# Fitting a helical minibinder to a lipoyl-binding domain

A lone tryptophan sits on a strand near the end of the target, a lipoyl-binding domain-containing protein from Actinomycetota. It shares the binding site with methionine, leucine, valine and proline side chains, a histidine and several charged residues.

Target sequence: MTEALIDHGEGLVVPERMIVSPSVGTFRPVDLGEGSHVTRGQTVGMLDGPGTSTPVESPFAGRLVGMLAHPGERIREGQPIAWLRV

The starting minibinder, 92 residues long: QGLVELLKEFLELIRDKDPDYRERMKKVAAFVLAAIARYMKMGMSFKDAEKQASEQFRPFVKFLKREIKRLRREKKRRKKGGGGKGKKKKKQ

Modelled complex:
């Protein structure tokens, strides 16, 4: 089952997935609750900056375990935003 | 230098920061450690499991490294004796 360890995420054996921020900004979540299904490419929130707004998109499909970023929180690149279980 | 050591250092560096942030990062650490443990249960050595988790969470590992650097600089500034607190010596 070693193919589950390749790094495109969908073949991983372990169910844990983490959505991280692509950039710096102030976090503005979409309306998602624990247990919601998230599809690949789905926006889970926005990062607001001076004259910019960048979506945080999930690279994975899965069930939302929880949000790790708060509304209005200043977020740094790579900071955990949410975690999923597939 | 591995992922577990990065997590340990990061959590230590944020020890006296916002308690809510600390608790959220502890949960993230537990999540990553659970992944390592699952790889080991599949037969991987700790070293290999840690390496696999590092690849799985690569963007987060980059975040940890940047934050550790930033927090070390911040701690060093505070250790220099509150250069900001000292109001320093005004020339006469």
């Amino acid at each position: 089952m070693t193919e589950a360890l390749i790094d495109h995420g969908e073949g991983l054996v372990v169910p844990e997935r983490m959505i991280v921020s692509p950039s710096v900004g102030t976090f503005r979540p979409v309306d998602l609750g624990e247990g919601s299904h998230v599809t690949r490419g789905q926006t889970v929130g926005m990062l607001d900056g001076p004259g910019t707004s960048t979506p945080v998109e999930s690279p994975f499909a899965g069930r939302l375990v929880g949000m790790l970023a708060h509304p209005g929180e200043r977020i740094r690149e790579g900071q955990p935003i949410a975690w999923l279980r597939v | 230098q591995g992922l577990v050591e990065l997590l340990k250092e990061f959590l230590e560096l944020i020890r006296d920061k916002d308690p809510d942030y600390r608790e959220r990062m502890k949960k993230v650490a537990a999540f990553v450690l659970a992944a390592i443990a699952r790889y080991m249960k599949m037969g991987m050595s700790f070293k290999d499991a840690e390496k696999q988790a590092s690849e799985q969470f690569r963007p987060f590992v980059k975040f940890l490294k940047r934050e550790i650097k930033r927090l070390r600089r911040e701690k060093k500034r505070r250790k220099k004796g509150g250069g900001g607190k000292g109001k320093k010596k005004k020339k006469q």

Every structure and binding effect described here comes from computation, with none measured at the bench.

The binder meets the target with its second and third helices. Each step makes one or more replacements in the current lead, the best design up to that point, and the replaced residues always belong to the binder.

## The histidine loop and its surroundings

The first step is Asp20Gln on helix 2, where the aspartate hydrogen-bonds to target His70. The result is a large predicted loss. Glutamine only grazes the histidine, and binder Phe31 moves from target Glu16 and Arg17 toward Val65. A short, charged carboxylate probably suits this imidazole better than a longer neutral amide.

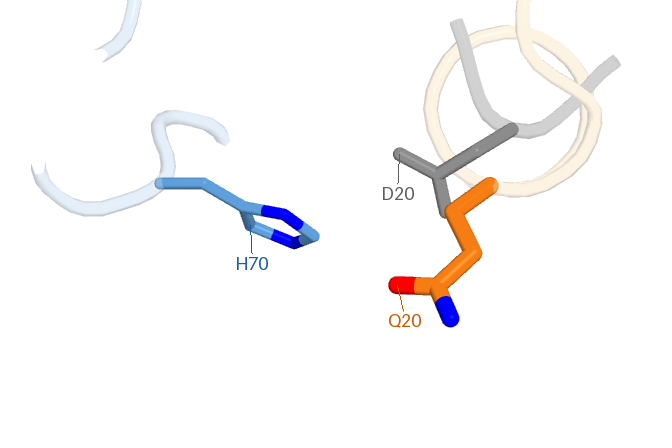
Asp20Gln beside target His70, with the old side chain in gray, the new one in orange and the target in blue. Each close-up shows one of several predicted models, with close polar atoms joined by dashes; the description keeps to bonds found in a majority of the models.

One turn along comes Arg24Tyr. The arginine hydrogen-bonds to the backbone of target Leu68, lies against and hydrogen-bonds to target His70, and forms a salt bridge with target Glu73. The variant is a far poorer predicted binder and cannot be placed reliably on the target. Tyrosine has neither the charge nor the spread of donors of a guanidinium group, which likely matters here.

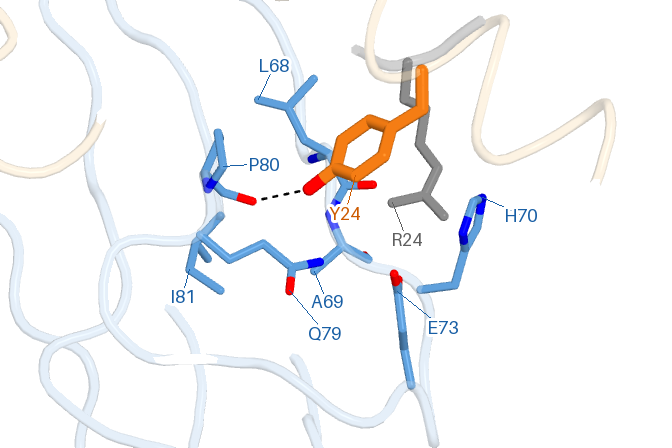
Arg24Tyr among target residues including Leu68, His70 and Glu73.

The next step combines Tyr21His, Lys27Tyr, Gln52Val and Arg66Asn. Tyr21 brushes target Glu73 and Gln79, Lys27 rests on target Trp83, Gln52 has no settled partner, and Arg66 lies against target Glu77, hydrogen-bonding to its backbone. Together they are predicted to impair binding severely. Positions 21 and 52 behave much as before, while Tyr27 and Asn66 let go of the target. Those lost contacts are plausible causes, though their effects cannot be separated.

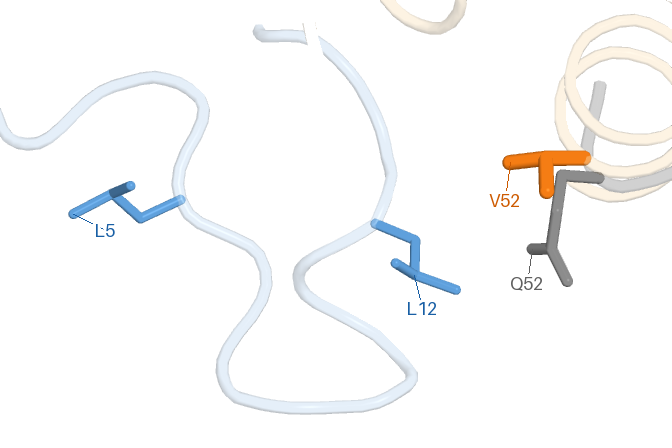
Gln52Val with target Leu5 and Leu12.

## Across the tryptophan and proline face

Still on the starting design, Lys17Tyr, Phe31Tyr, Met42Gln and Phe63Trp go in together. Lys17 is a loop residue without a regular contact, Phe31 touches target Glu16, Arg17 and Trp83, Met42 touches target Val13, and Phe63 covers target Gly78, Gln79 and Pro80. This set is predicted to improve binding, and it becomes the current lead.

Tyr31 now sits on target Val65 and Trp83, and binder Val32 and Phe57 also reach that indole, although binder Met25 leaves target Pro80 and binder Val28 leaves target Met18. Gln42 adds a hydrogen bond to the backbone of target Val13, Trp63 covers the same loop as before, and Tyr17 stays free. Closer packing around the indole and the new hydrogen bond may both help, but this step singles out no replacement.

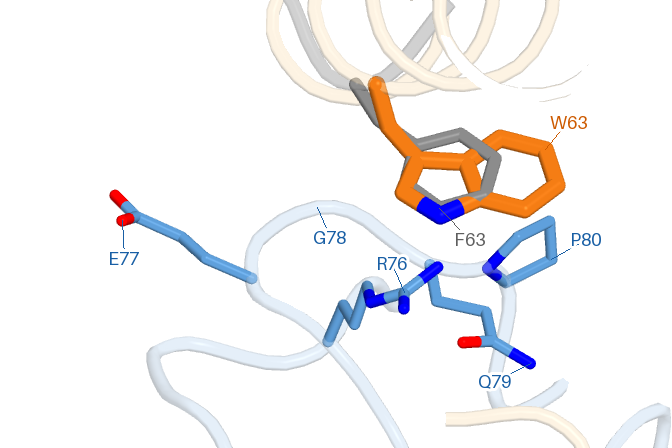
Phe63Trp against the target loop from Arg76 to Pro80.

On helix 3, Phe57Val and Phe60Arg alter two rings that share target Met18, with Phe57 also touching target Trp83 and Phe60 target Pro80. The pair is computed to be strongly unfavorable, and no dependable arrangement of the complex emerges. Valine would presumably leave a cavity, while arginine would bring a charge onto nonpolar surface.

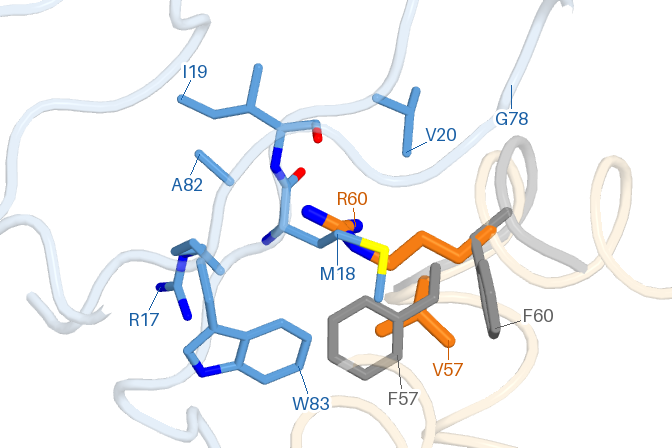
Phe57Val and Phe60Arg laid onto the earlier design's pose, near target Met18, Val20 and Trp83.

Arg24Tyr is then tried in the current lead, where the arginine engages the target's Leu68 backbone, His70 and Glu73. It is again predicted to destabilize the complex greatly, leaving the binder's position uncertain. The replacements made elsewhere apparently cannot make up for this polar network.

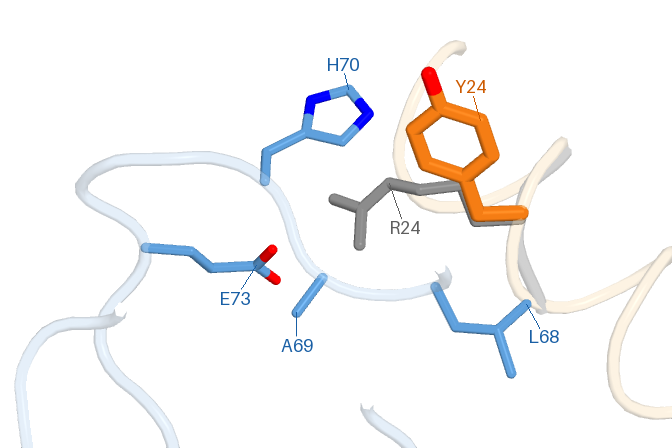
Arg24Tyr overlaid on the earlier design's pose, with target Leu68, Ala69, His70 and Glu73.

Val32Lys changes a small helix 2 side chain that leans on target Trp83. A large predicted loss follows, with no trustworthy model of the contacts. The likely cost is stripping water from an ammonium group to fit it beside the indole.

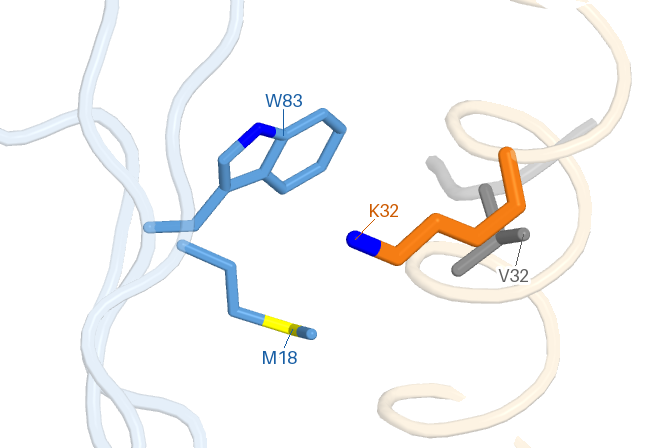
Val32Lys next to target Met18 and Trp83.

Trp63His swaps the ring lying over target Gly78, Gln79 and Pro80, and gives a poorer predicted binder. Histidine finds a hydrogen bond to the backbone of target Glu77 but no longer reaches the proline. Farther off, binder Val32 and Phe57 slip from target Trp83. A broad aromatic face on the proline seems to be worth more than the added hydrogen bond.

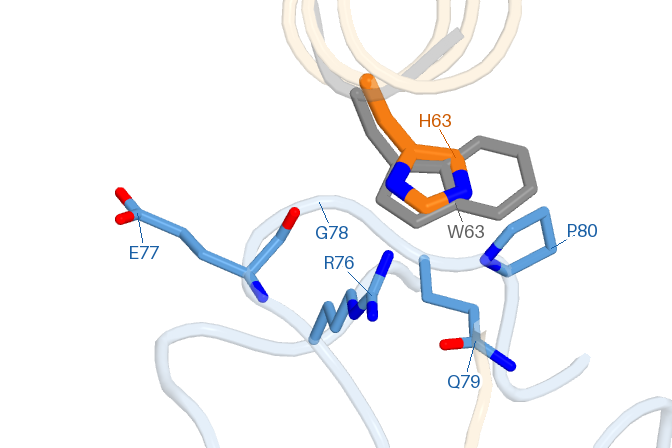
Trp63His with target Glu77, Gly78, Gln79 and Pro80.

## The glutamate strand and the polar flanks

Ala35Asn replaces a helix 2 methyl group that touches target Glu16. It is predicted to impair binding. Asparagine meets target Val14 instead, binder Arg38 stops packing against target Glu16, and binder Gln42 loses its hydrogen bond to target Val13. The polar amide appears to fit poorly and to unsettle its neighbors.

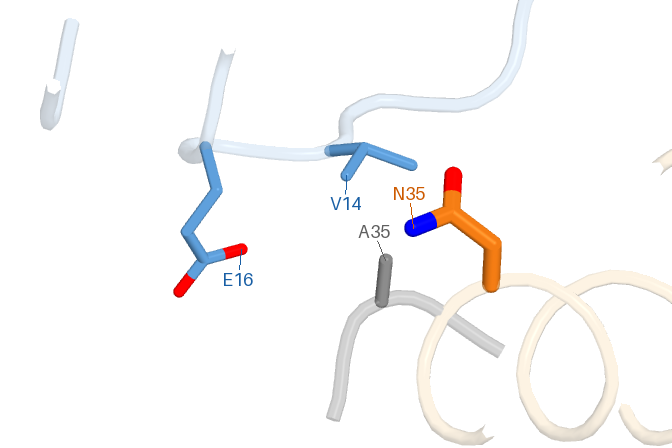
Ala35Asn near target Val14 and Glu16.

Arg24Glu, Ala35Val, Arg66Gln and Gln92Tyr come as a group. Arg24 holds target Leu68, His70 and Glu73, Ala35 touches target Glu16, Arg66 hydrogen-bonds to the backbone of target Glu77, and Gln92 skims target Arg74 and Arg76. The combination is computed to be highly unfavorable, and the binder has no well-defined placement. Repulsion between Glu24 and target Glu73 is a reasonable suspect, but the step gives no verdict on any single replacement.

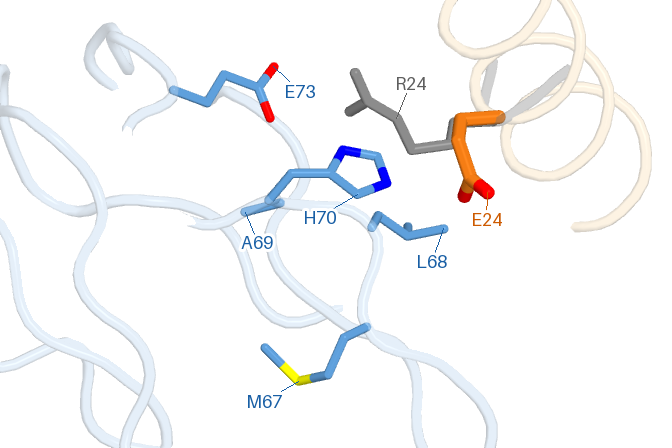
Arg24Glu with target Leu68, His70 and Glu73.

Tyr31Phe removes the hydroxyl from the ring on target Val65 and Trp83, restoring the starting residue. The predicted loss is large. Phenylalanine keeps the indole but returns to target Glu16 and Arg17, and binder Val32 and Phe57 lose target Trp83 as binder Lys27 regains it. This isolates Tyr31 as important to the current lead. Its hydroxyl shows no hydrogen bond to the target, so it may work by favoring a ring position that lets its neighbors close in.

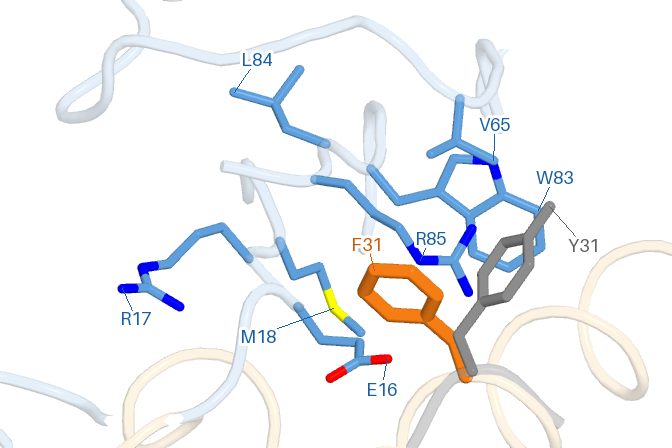
Tyr31Phe among target Glu16, Arg17, Val65 and Trp83.

Asp20His, Arg24Ile, Gln42Leu and Arg70Asp all concern polar positions. Asp20 and Arg24 hold the target's His70 region, Gln42 hydrogen-bonds to target Val13, and Arg70 lies against the similarly charged target Arg76. The variant is a much poorer predicted binder, and it shifts on the target. His20 is left glancing off target Glu34, Ile24 meets target Leu68 and Trp83, and Leu42 disengages. Asp70 does form a salt bridge with target Arg76, which seems too little to offset the polar contacts given up.

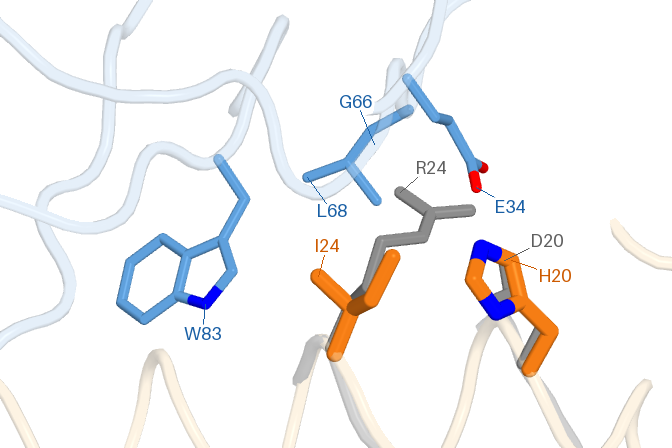
Arg24Ile and Asp20His, with the old binder laid onto the new pose, near target Glu34, Leu68 and Trp83.

## Between the methionine and the indole

Val32Met is paired with Glu67Ala. The valine contacts target Trp83, and the glutamate makes a salt bridge with target Arg76. This step is predicted to destabilize the complex markedly. Met32 reaches both target Met18 and Trp83, but the salt bridge is gone, and binder Ala35 and Arg38 no longer pack against target Glu16. The longer side chain may wedge helix 2 outward, or the missing ion pair may be responsible.

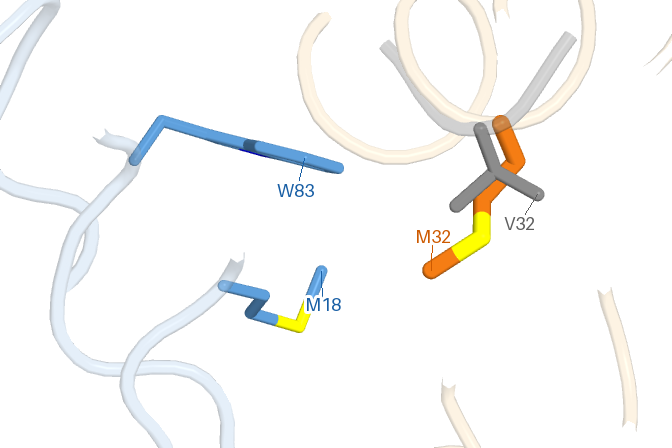
Val32Met alongside target Met18 and Trp83.

Phe57Ile puts a branched aliphatic side chain in place of the ring spanning target Met18 and Trp83. Predicted binding falls sharply. Isoleucine hardly reaches the methionine and misses the indole, while helix 2 loses some packing on target Trp83 and Glu16. Hydrophobicity alone looks insufficient, and the position probably needs the reach and flat face of a ring.

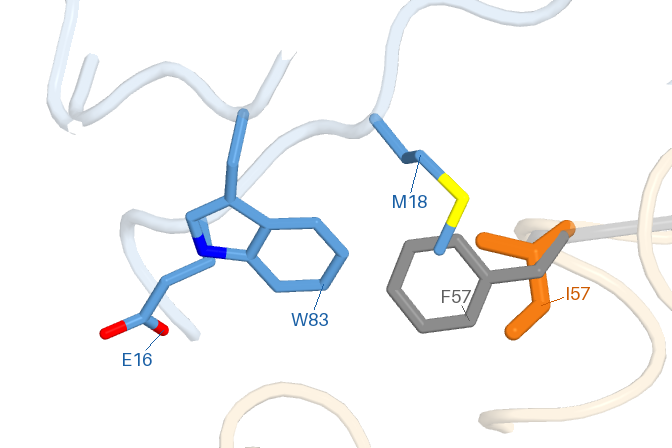
Phe57Ile with target Glu16, Met18 and Trp83.

## The binder's loops and the middle of helix 2

Lys89Pro and Lys90Ala fall in the lysine-rich tail, where neither lysine has a lasting target contact. They bring a predicted gain, and the variant becomes the current lead. Neither new residue engages the target, so the contacts do not explain the result.

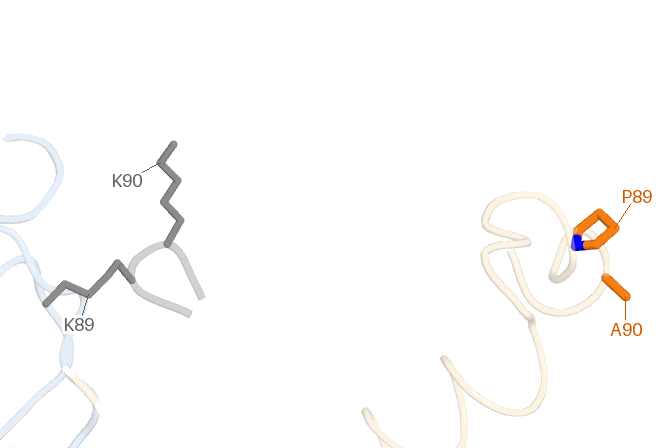
Lys89Pro and Lys90Ala, with the old binder laid onto the new pose and no target residue near enough to draw.

Asp18Pro and Lys87Ala likewise change loop residues with no regular partner on the target. This pair is computed to be unfavorable. Both positions stay out of the interface, and binder Arg24 even gains a hydrogen bond to target His70, which leaves the cause unclear.

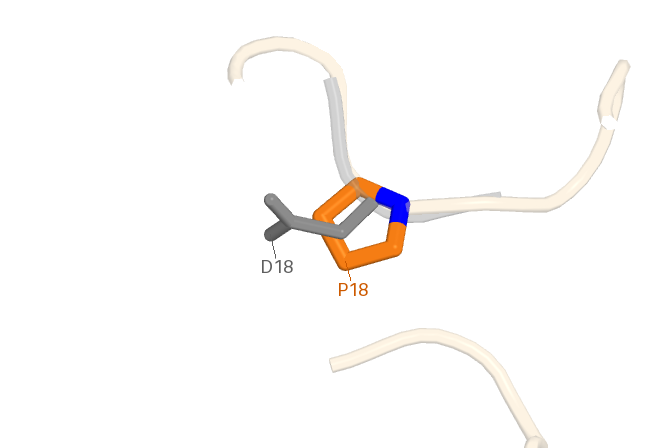
Asp18Pro, with no target residue within drawing range.

Ala35Val is now made alone, at the alanine touching target Glu16. It is predicted to stabilize the complex and is carried forward. Valine keeps that contact and extends to target Trp83, probably filling a small gap with nonpolar bulk that asparagine could not supply. Its earlier appearance beside Arg24Glu shows how an unfavorable group can contain a useful replacement.

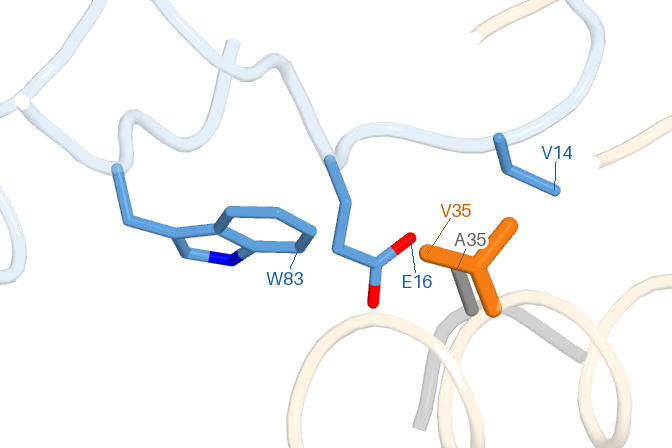
Ala35Val with target Val14, Glu16 and Trp83.

Another step joins Arg15Lys, Ala34Leu, Val35Ala and Lys91Ala. Arg15 and Ala34 have no consistent contacts, Val35 bridges target Glu16 and Trp83, and Lys91 rests against target Glu73. The outcome is a predicted loss. Leu34 picks up target Glu16, but Ala35 falls short of the indole and Ala91 leaves the target. Removing the valine probably contributes, given the previous step, though the other replacements may too.

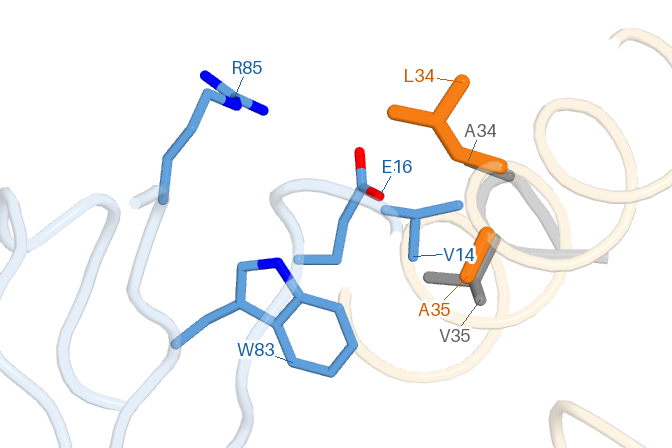
Val35Ala and Ala34Leu near target Val14, Glu16, Trp83 and Arg85.

## The whole interface

The best design carries Lys17Tyr, Phe31Tyr, Ala35Val, Met42Gln, Phe63Trp, Lys89Pro and Lys90Ala. It is a far better predicted binder than the starting design, and its interface is modelled with confidence.

Its sequence: QGLVELLKEFLELIRDYDPDYRERMKKVAAYVLAVIARYMKQGMSFKDAEKQASEQFRPFVKWLKREIKRLRREKKRRKKGGGGKGKKPAKQ

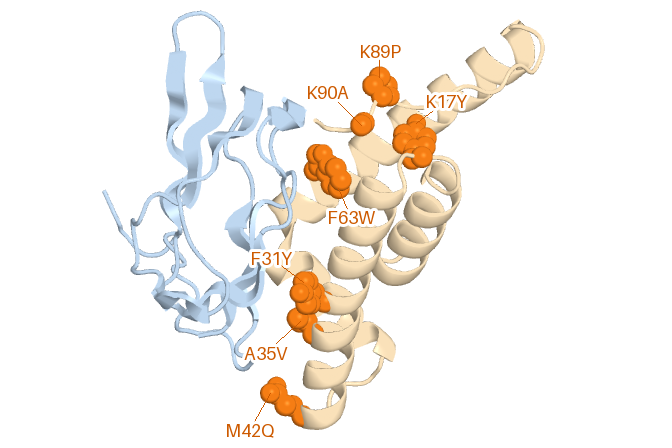
The final complex, with the target in pale blue, the binder in pale orange and side chains that differ from the start as orange spheres.

The predictions favor a close, largely nonpolar fit around target Trp83: tyrosine at binder position 31, valines at 32 and 35, and phenylalanine at 57. Binder Phe60 extends this surface over target Met18 and Pro80, though it is never changed alone. At binder position 63, tryptophan is preferred to histidine for covering the target's proline loop.

On the flanks, they favor matched polar groups, most clearly binder Asp20 for target His70 and binder Arg24 for the target's Leu68 backbone and Glu73. Binder Gln42, Arg66 and Glu67 pair with target Val13, Glu77 and Arg76 respectively, but the evidence for them comes only from grouped replacements.

The predictions argue against putting charge into the hydrophobic center, shrinking its aromatic rings, placing an amide at binder position 35, or giving up the aspartate and arginine beside the target's histidine.